Researcher: The target is an archaeal 4Fe-4S dicluster domain protein: MVTGVDDVGLENCIYCGACFRYCSLNAYKELDGMELKALVAAVARIARRGFRPEKDMQVKELLDRCTLQGDCDRVCPAMVRPFLRNKAAKKKIEEAGVCD

The starting antibody Fv, numbered sequentially along each chain, is: VH: EVQLQESGPSLVKPSQTLSLTCSVTGDSVTSGYWSWIRKFPGNKLEYMGYINPIGSTDYHPSLKSRISITRDTSKNQYYLQLNSVTTEDTATYYCASHLDSVWGAGTTVTVSS VL: DIVLTQSPATLSVTPGDSVSLSCRASQSVSEVLHWYQQKSHESPRLLIKYTDILQSGIPSRFSGSGSGTDFTLSINSVETEDFGMYFCQQSYNHIGTFGGGTKLEIK

Co-folded model of the target and the binder:
């Protein structure tokens, strides 16, 4: 059981999408505000509740772009830790056996 | 390819304001995450604060009452202002970027009367 | 205020030895702990971020581990270029604090 989710501060999230919009690699620059909002919600859900291969494959493809750089933690206005959120979601995907 | 260079006075009198400039090349100051860090005599490091791409800042709690970090898009620079300095502010000051993976060479500032 | 305590203060070794440097936090910082190296007359260099993410250009003999309050930087087979100061830093509260450092020196 991964314990990082409790430290993420997900209850404080305002779903602004800044954590993906200001990715230091510009990995999400083509996504609009609604798409960023949906991505935040989906990644947070996976981090808390696990990965659903029949529903979450598009989210996995977007999350795979994240290389865990960490600057996202420095732009969150609500004291969420997006680095830890993303890492927890990636671990849930690994645990579901989708890597192959 | 990102390069950072500190500039400013090497000597400041107590009670005055210390003002330092970091000149950024190889990246836009408005798209990056820019920090000030200092090293005291005796090899102690202190993270002073940073400014993010939105222009929001976060500061060390012990400095919040007297620190300001700002940026100037037209000059591609960001700045440190530290008010009401004392001899305890004598240190080497570094600017840094990208979760502090790129650092300037540092500038030594002495606070003495 | 999160205090990071590094031990030992000085570690004397012969090139080829494997070593571990300790960083303890006064309260949990989850995985949000970073390691820096600073050699004489140089700026600090980021080695590892977020406990175990090795930075580009850093030799693979460096590794990190831990979580919560107890963290370790490991150097497998120390080389002469590795001598210098090592600092941990937490950024769990966004700004964060540095440890007091460990001096790695030649025996």
């Amino acid at each position: 059981m991964v314990t990082g989710v409790d430290d993420v501060g997900l209850e404080n999230c305002i779903y602004c999408g800044a954590c993906f919009r200001y990715c230091s690699l510009n990995a999400y620059k083509e996504l609009d505000g609604m798409e960023l909002k949906a991505l935040v919600a989906a990644v947070a859900r996976i981090a808390r509740r696990g990965f659903r291969p029949e529903k979450d494959m598009q989210v996995k493809e977007l999350l795979d772009r994240c290389t865990l750089q960490g600057d996202c933690d420095r732009v969150c206005p609500a004291m969420v830790r997006p680095f830890l959120r993303n890492k927890a979601a990636k671990k849930k995907i690994e645990e579901a056996g989708v890597c192959d | 390819e990102v390069q950072l260079q500190e500039s400013g006075p090497s000597l400041v009198k107590p009670s005055q304001t210390l003002s330092l400039t970091c000149s950024v090349t190889g990246d836009s100051v408005t798209s990056g995450y820019w920090s000030w860090i200092r090293k005291f005599p005796g090899n102690k490091l202190e993270y002073m604060g940073y400014i993010n791409p939105i222009g929001s800042t976060d500061y060390h709690p012990s400095l919040k009452s007297r620190i300001s970090i700002t940026r100037d898009t037209s000059k591609n620079q960001y700045y440190l202002q530290l008010n009401s300095v004392t001899t305890e502010d004598t240190a080497t000051y570094y600017c840094a970027s990208h979760l502090d993976s790129v650092w300037g060479a540092g500038t030594t500032v002495t606070v003495s009367s | 205020d999160i205090v990071l305590t590094q031990s030992p203060a000085t570690l004397s070794v012969t090139p080829g030895d494997s070593v571990s440097l300790s960083c303890r936090a006064s309260q949990s910082v989850s995985e949000v702990l970073h390691w820096y190296q600073q050699k004489s007359h140089e700026s600090p260099r980021l080695l590892i971020k977020y406990t175990d993410i090795l930075q580009s250009g850093i030799p693979s003999r460096f590794s990190g581990s831990g979580s919560g309050t107890d963290f370790t930087l490991s150097i497998n087979s120390v080389e002469t270029e590795d001598f210098g100061m090592y600092f941990c830093q937490q950024s769990y509260n966004h700004i964060g604090t540095f440890g007091g450092g460990t001096k790695l020196e030649i025996k």

Modeller: Every structure and binding outcome here is a computed prediction, not a measurement.

Researcher: What does light E31W do in CDR-L1?

Modeller: It scores far below the starting design. Glutamate forms a salt bridge with target K87, which tryptophan cannot do. The mutant has no reliable pose, so blaming the lost charge is an inference.

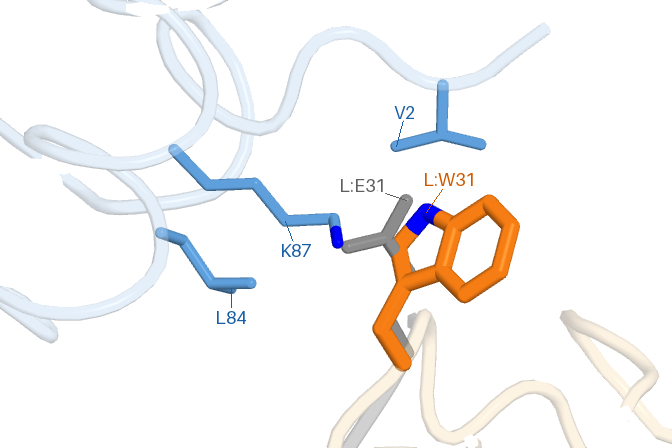
Light E31W near target V2, L84 and K87, with the old side chain gray, the new orange and target residues blue. Throughout, dashed lines are the polar contacts of just the one model drawn; the text goes by what most predictions agree on, which may be fewer bonds.

Researcher: And heavy Y33H in CDR-H1, with H98F and L99Y in CDR-H3?

Modeller: Together they are predicted to be very damaging. Heavy Y33 hydrogen-bonds to the target's Y22 backbone and lies against its D71, R74 and V75. Heavy L99's backbone bonds to target D71, which heavy H98 only grazes. The mutant's placement is uncertain, and no single mutation can be blamed.

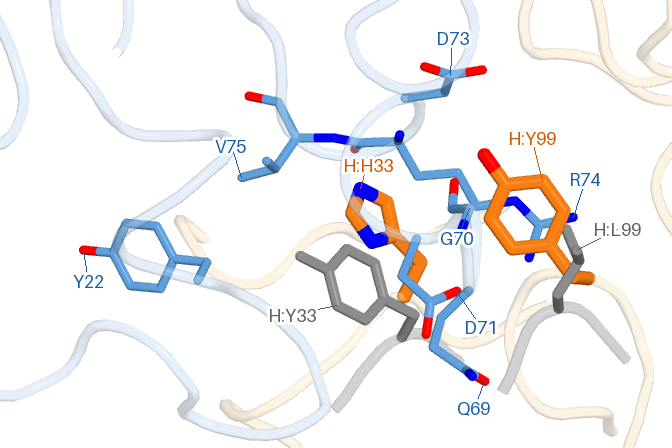
Heavy Y33H and L99Y overlaid on the earlier pose, near target Y22, D71 and R74.

Researcher: What about light S30I, D52Y and Y92R, one per CDR?

Modeller: Predicted binding is much worse. Originally, light S30 hydrogen-bonds to target D7, light D52 brushes target K87, and light Y92 rests against target R81. The new arginine might repel R81, but there is no dependable pose to check.

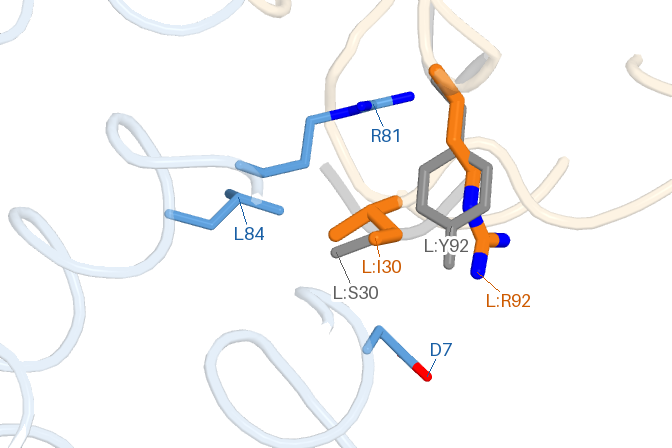
Light S30I and Y92R with target D7, R81 and L84.

Researcher: Light K49E in the framework, plus Y50L and D52E in CDR-L2?

Modeller: That scores far below the incumbent, still the starting design. Light K49 hydrogen-bonds to target Q69, and light Y50 to target D73 and the G70 backbone. Leucine lacks tyrosine's hydroxyl, and the added negative charge may suit this region poorly, though the new contacts are unresolved.

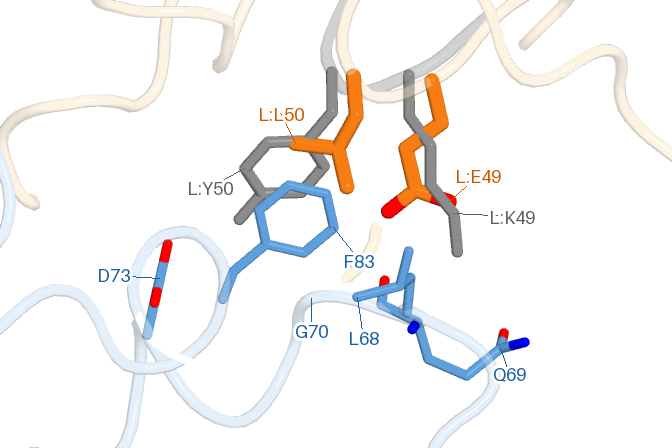
Light Y50L and K49E overlaid on the earlier pose, near target Q69, G70 and D73.

Researcher: How does heavy I54R fare with light E31D and H94E?

Modeller: It is predicted to bind far worse. Heavy I54 in CDR-H2 touches target Y22 and V75, while light H94 in CDR-L3 touches target M79. Charges may disfavor those nonpolar contacts, and the shorter aspartate may miss target K87. No trustworthy pose tests either idea.

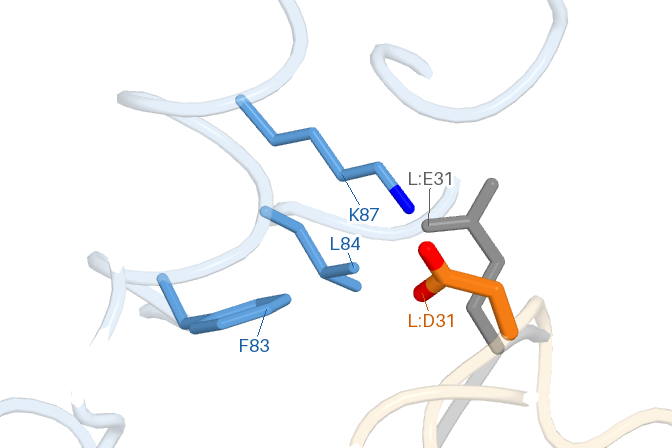
Light E31D overlaid on the earlier pose, near target F83, L84 and K87.

Researcher: Light Y92G alone?

Modeller: This is predicted to be severely damaging, with no settled pose. Tyrosine meets target R81 through both packing and a backbone hydrogen bond. Glycine could keep that bond, so lost packing or added loop flexibility is the likelier cause.

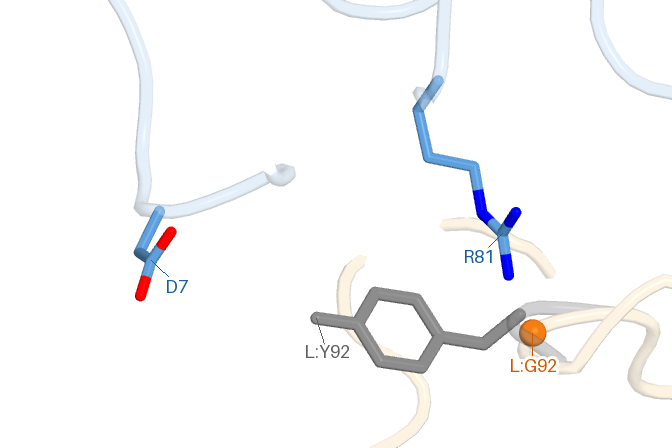
Light Y92G with target D7 and R81.

Researcher: What happens with light I53D in CDR-L2?

Modeller: It scores far below the incumbent and cannot be placed reliably. Isoleucine sits against target F83, and a charged aspartate is presumably a poor partner for that hydrophobic ring.

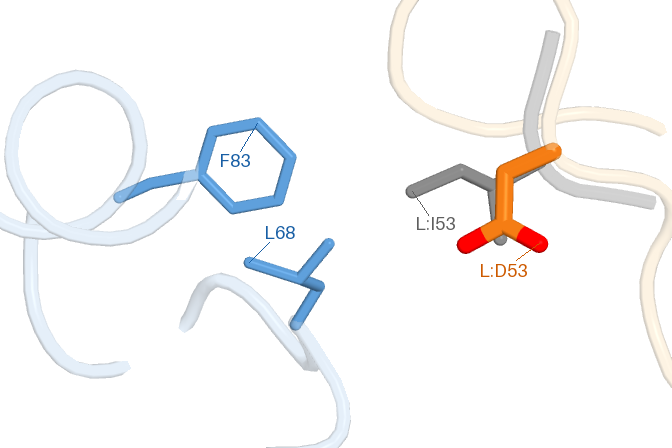
Light I53D overlaid on the earlier pose, near target L68 and F83.

Researcher: And heavy Y33W by itself?

Modeller: Much worse binding is predicted. Tyrosine fits among target D71, R74 and V75 while bonding to the Y22 backbone. Tryptophan is bulkier and lacks the hydroxyl, which suggests aromaticity is not enough, although its pose is uncertain.

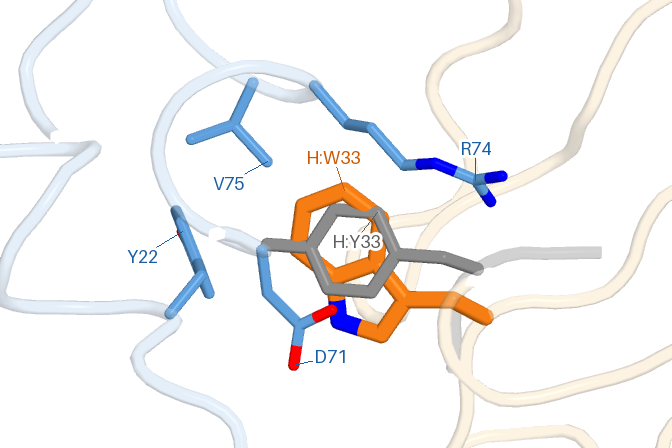
Heavy Y33W with target Y22, D71, R74 and V75.

Researcher: The same substitution elsewhere, light Y50W?

Modeller: It is predicted to be highly damaging. This tyrosine combines its hydrogen bonds with packing against target G70 and F83. The larger ring probably cannot do both jobs, but no clear pose emerges.

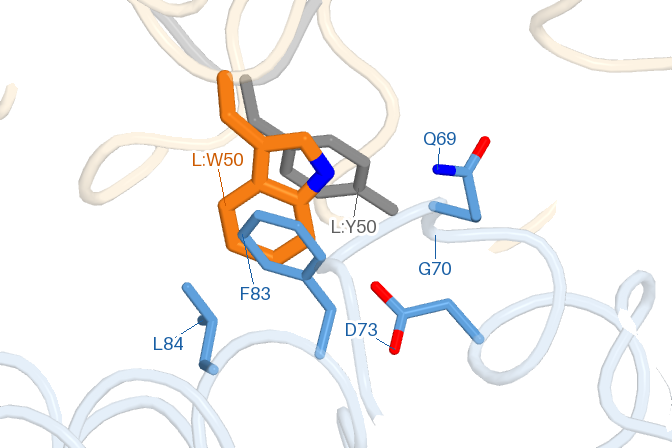
Light Y50W overlaid on the earlier pose, near target G70, D73 and F83.

Researcher: What about heavy D58L and L99F with light Y92W?

Modeller: This mutant scores above the incumbent and replaces it. In CDR-H2, heavy D58 has no steady contact, whereas leucine grazes target M79. Heavy F99 keeps the backbone bond to target D71 and adds packing against G70. Light W92 keeps both interactions with target R81 and reaches D7. Light S30 and V32 lose their packing against target D7 and L84, respectively. The larger nonpolar surface may help, but no mutation earns individual credit.

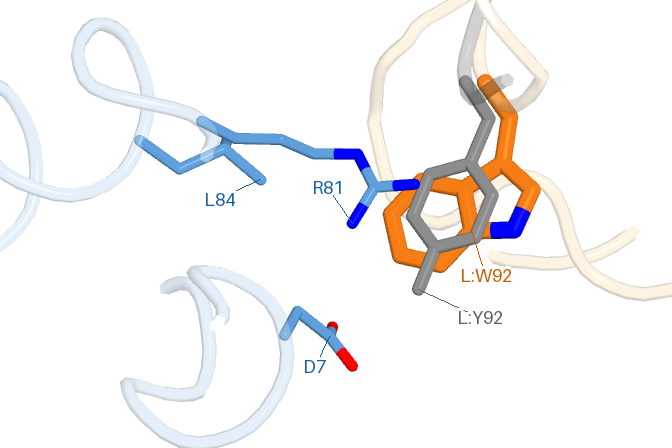
Light Y92W with target D7, R81 and L84.

Researcher: From there, heavy Y33D and L58F with light S30G?

Modeller: It is predicted to bind worse. Heavy D33 still touches target R74, but loses the Y22 bond and puts negative charge beside D71, plausibly causing repulsion. Heavy F99 also loses its bond to target D71. Heavy F58 and light G30 make only glancing contacts.

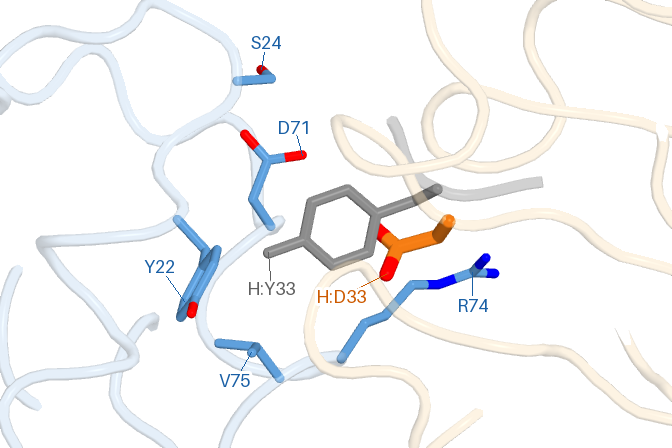
Heavy Y33D with target Y22, D71 and R74.

Researcher: Heavy Y33T and N52K, together with light Y50E?

Modeller: That scores far below the incumbent, without a credible pose. It removes two hydrogen-bonding tyrosines and heavy N52, which bonds to the target's R74 backbone. Lysine near target R74 and glutamate near target D73 could each be repelled.

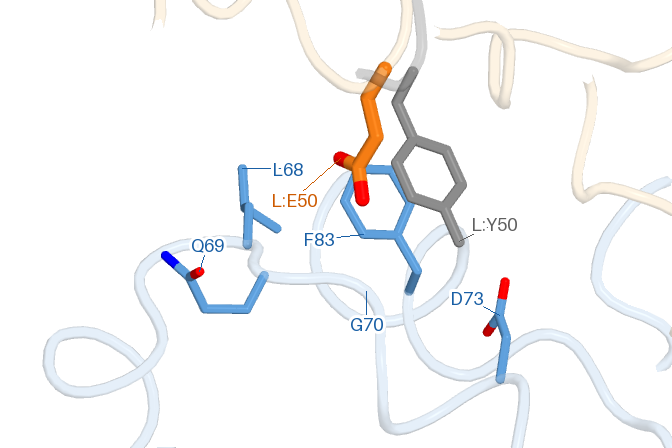
Light Y50E overlaid on the earlier pose, near target G70, D73 and F83.

Researcher: How about heavy S35Q and Y50F with light S91P?

Modeller: The combination is predicted to be very damaging. Heavy Y50 in CDR-H2 lies against target R74, which both serines skim. Crowding or a proline-distorted CDR-L3 is possible, but the uncertain contacts cannot explain the result.

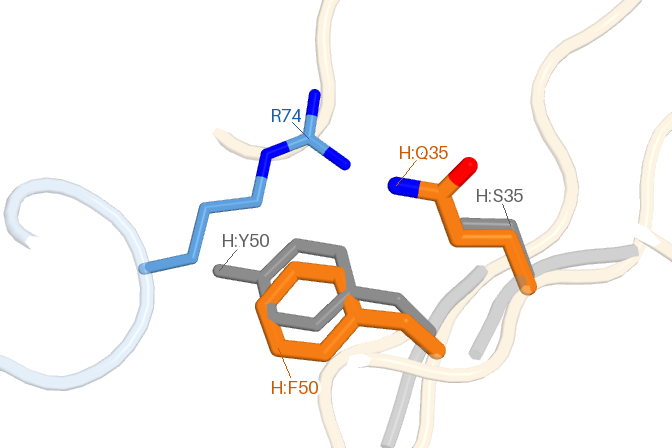
Heavy Y50F and S35Q overlaid on the earlier pose, near target R74.

Researcher: And heavy Y50R with light K49Y and S91Y?

Modeller: Predicted binding is far worse, and the placement is doubtful. Positive charge and extra bulk arrive near target R74, while the lysine bonding to target Q69 disappears. Any of these could contribute.

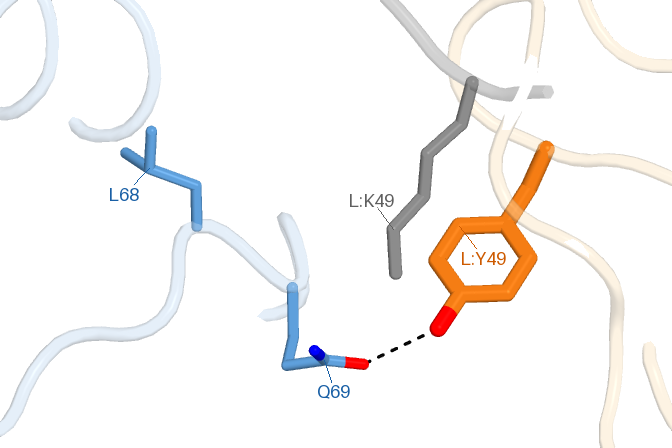
Light K49Y with target L68 and Q69.

Researcher: What does heavy Y50D do alone?

Modeller: It scores far below the incumbent. Yet aspartate keeps the packing against target R74 and adds a salt bridge, while light S91 gains a backbone bond to target R81. These contacts do not explain the loss. Perhaps burying another acid is costly when heavy D100 already pairs with that arginine.

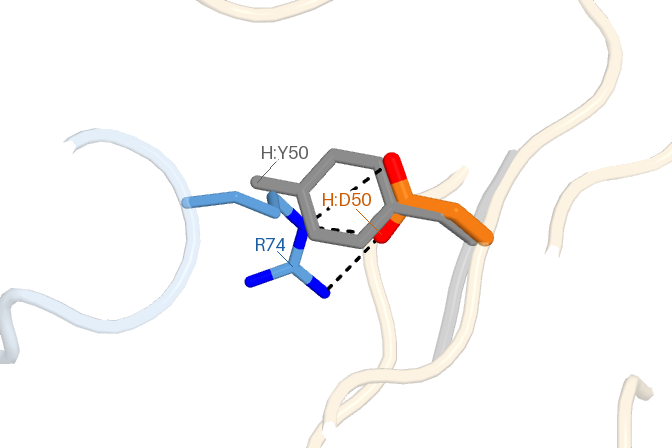
Heavy Y50D with target R74.

Researcher: Heavy P53L, in the same loop?

Modeller: It is predicted to be strongly damaging. Proline touches target Y22, and leucine touches both Y22 and V75, so the contacts offer no explanation. Proline may hold the loop in a useful shape.

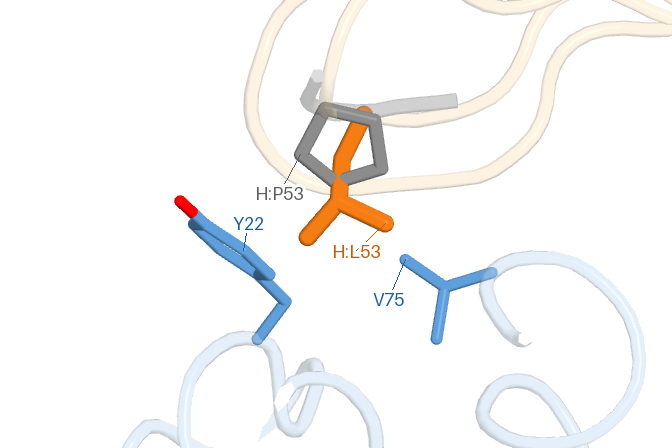
Heavy P53L with target Y22 and V75.

Researcher: What about heavy Y50L?

Modeller: This is predicted to be advantageous, and the mutant becomes the incumbent. Leucine lies against target R74, as tyrosine does. Heavy F99 now also meets R74, while losing its backbone bond to target D71. A smaller, uncharged side chain may let the pocket close around the arginine.

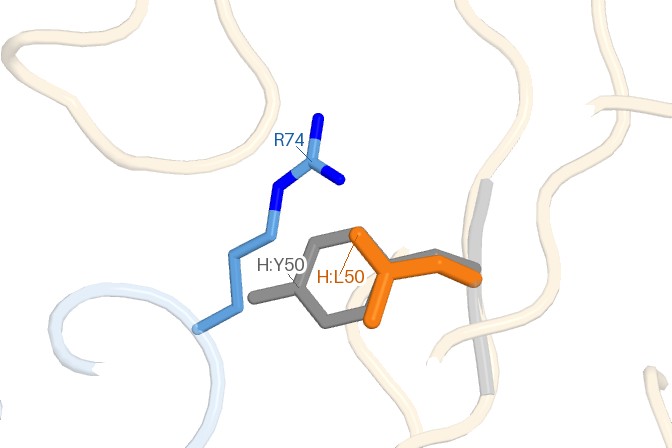
Heavy Y50L with target R74.

Researcher: And heavy I54M?

Modeller: It is predicted to be tolerated, scoring about level with the incumbent, which stays. Both side chains cover target Y22 and V75, suggesting that either hydrophobic shape serves.

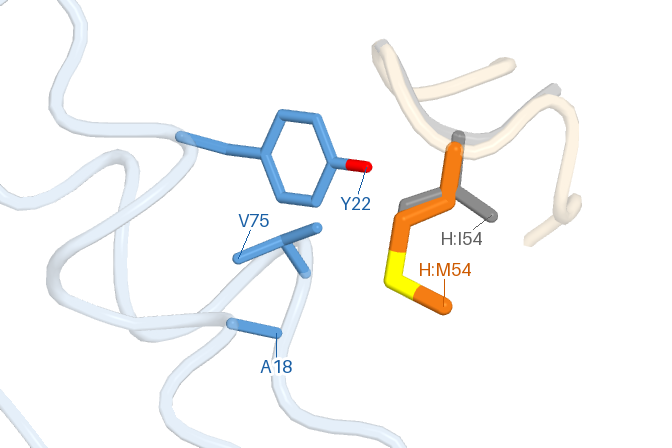
Heavy I54M with target A18, Y22 and V75.

Researcher: Which design is best overall?

Modeller: The one carrying heavy Y50L, D58L and L99F with light Y92W. Its modelled interface is confident, and it is predicted to bind far better than the start: VH: EVQLQESGPSLVKPSQTLSLTCSVTGDSVTSGYWSWIRKFPGNKLEYMGLINPIGSTLYHPSLKSRISITRDTSKNQYYLQLNSVTTEDTATYYCASHFDSVWGAGTTVTVSS VL: DIVLTQSPATLSVTPGDSVSLSCRASQSVSEVLHWYQQKSHESPRLLIKYTDILQSGIPSRFSGSGSGTDFTLSINSVETEDFGMYFCQQSWNHIGTFGGGTKLEIK

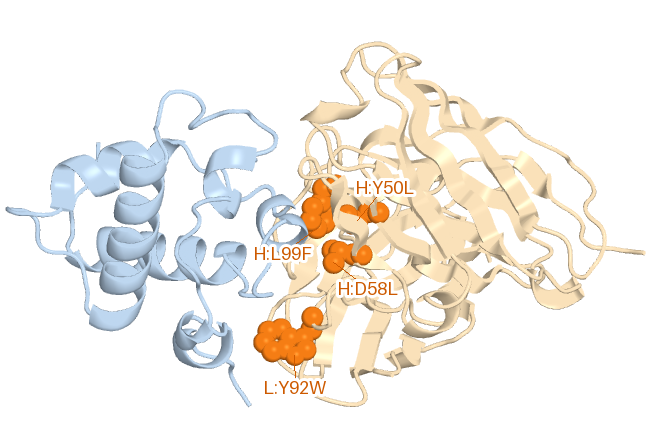
The final complex, with the target pale blue, the binder pale orange and side chains differing from the start as orange spheres.

Researcher: What does this target want from a binder?

Modeller: The predictions favor enclosing target R74, with a salt bridge from heavy D100, hydrogen bonds from heavy Y47 and N52, and packing from heavy Y33, L50, L58 and F99. Beside target Y22, they favor proline at heavy 53 and isoleucine or methionine at heavy 54.

On the light chain, they favor glutamate at 31 for target K87, tyrosine at 50 for target G70 and D73, a hydrophobic residue at 53 for target F83, and an aromatic at 92 for target R81. Light K49 and H94 meet target Q69 and M79, though their individual importance is untested.

They disfavor replacing heavy Y33, light Y50 or light E31 with tryptophan, stripping light 92 to glycine, and placing aspartate at light 53 or heavy 50, even where it adds a salt bridge.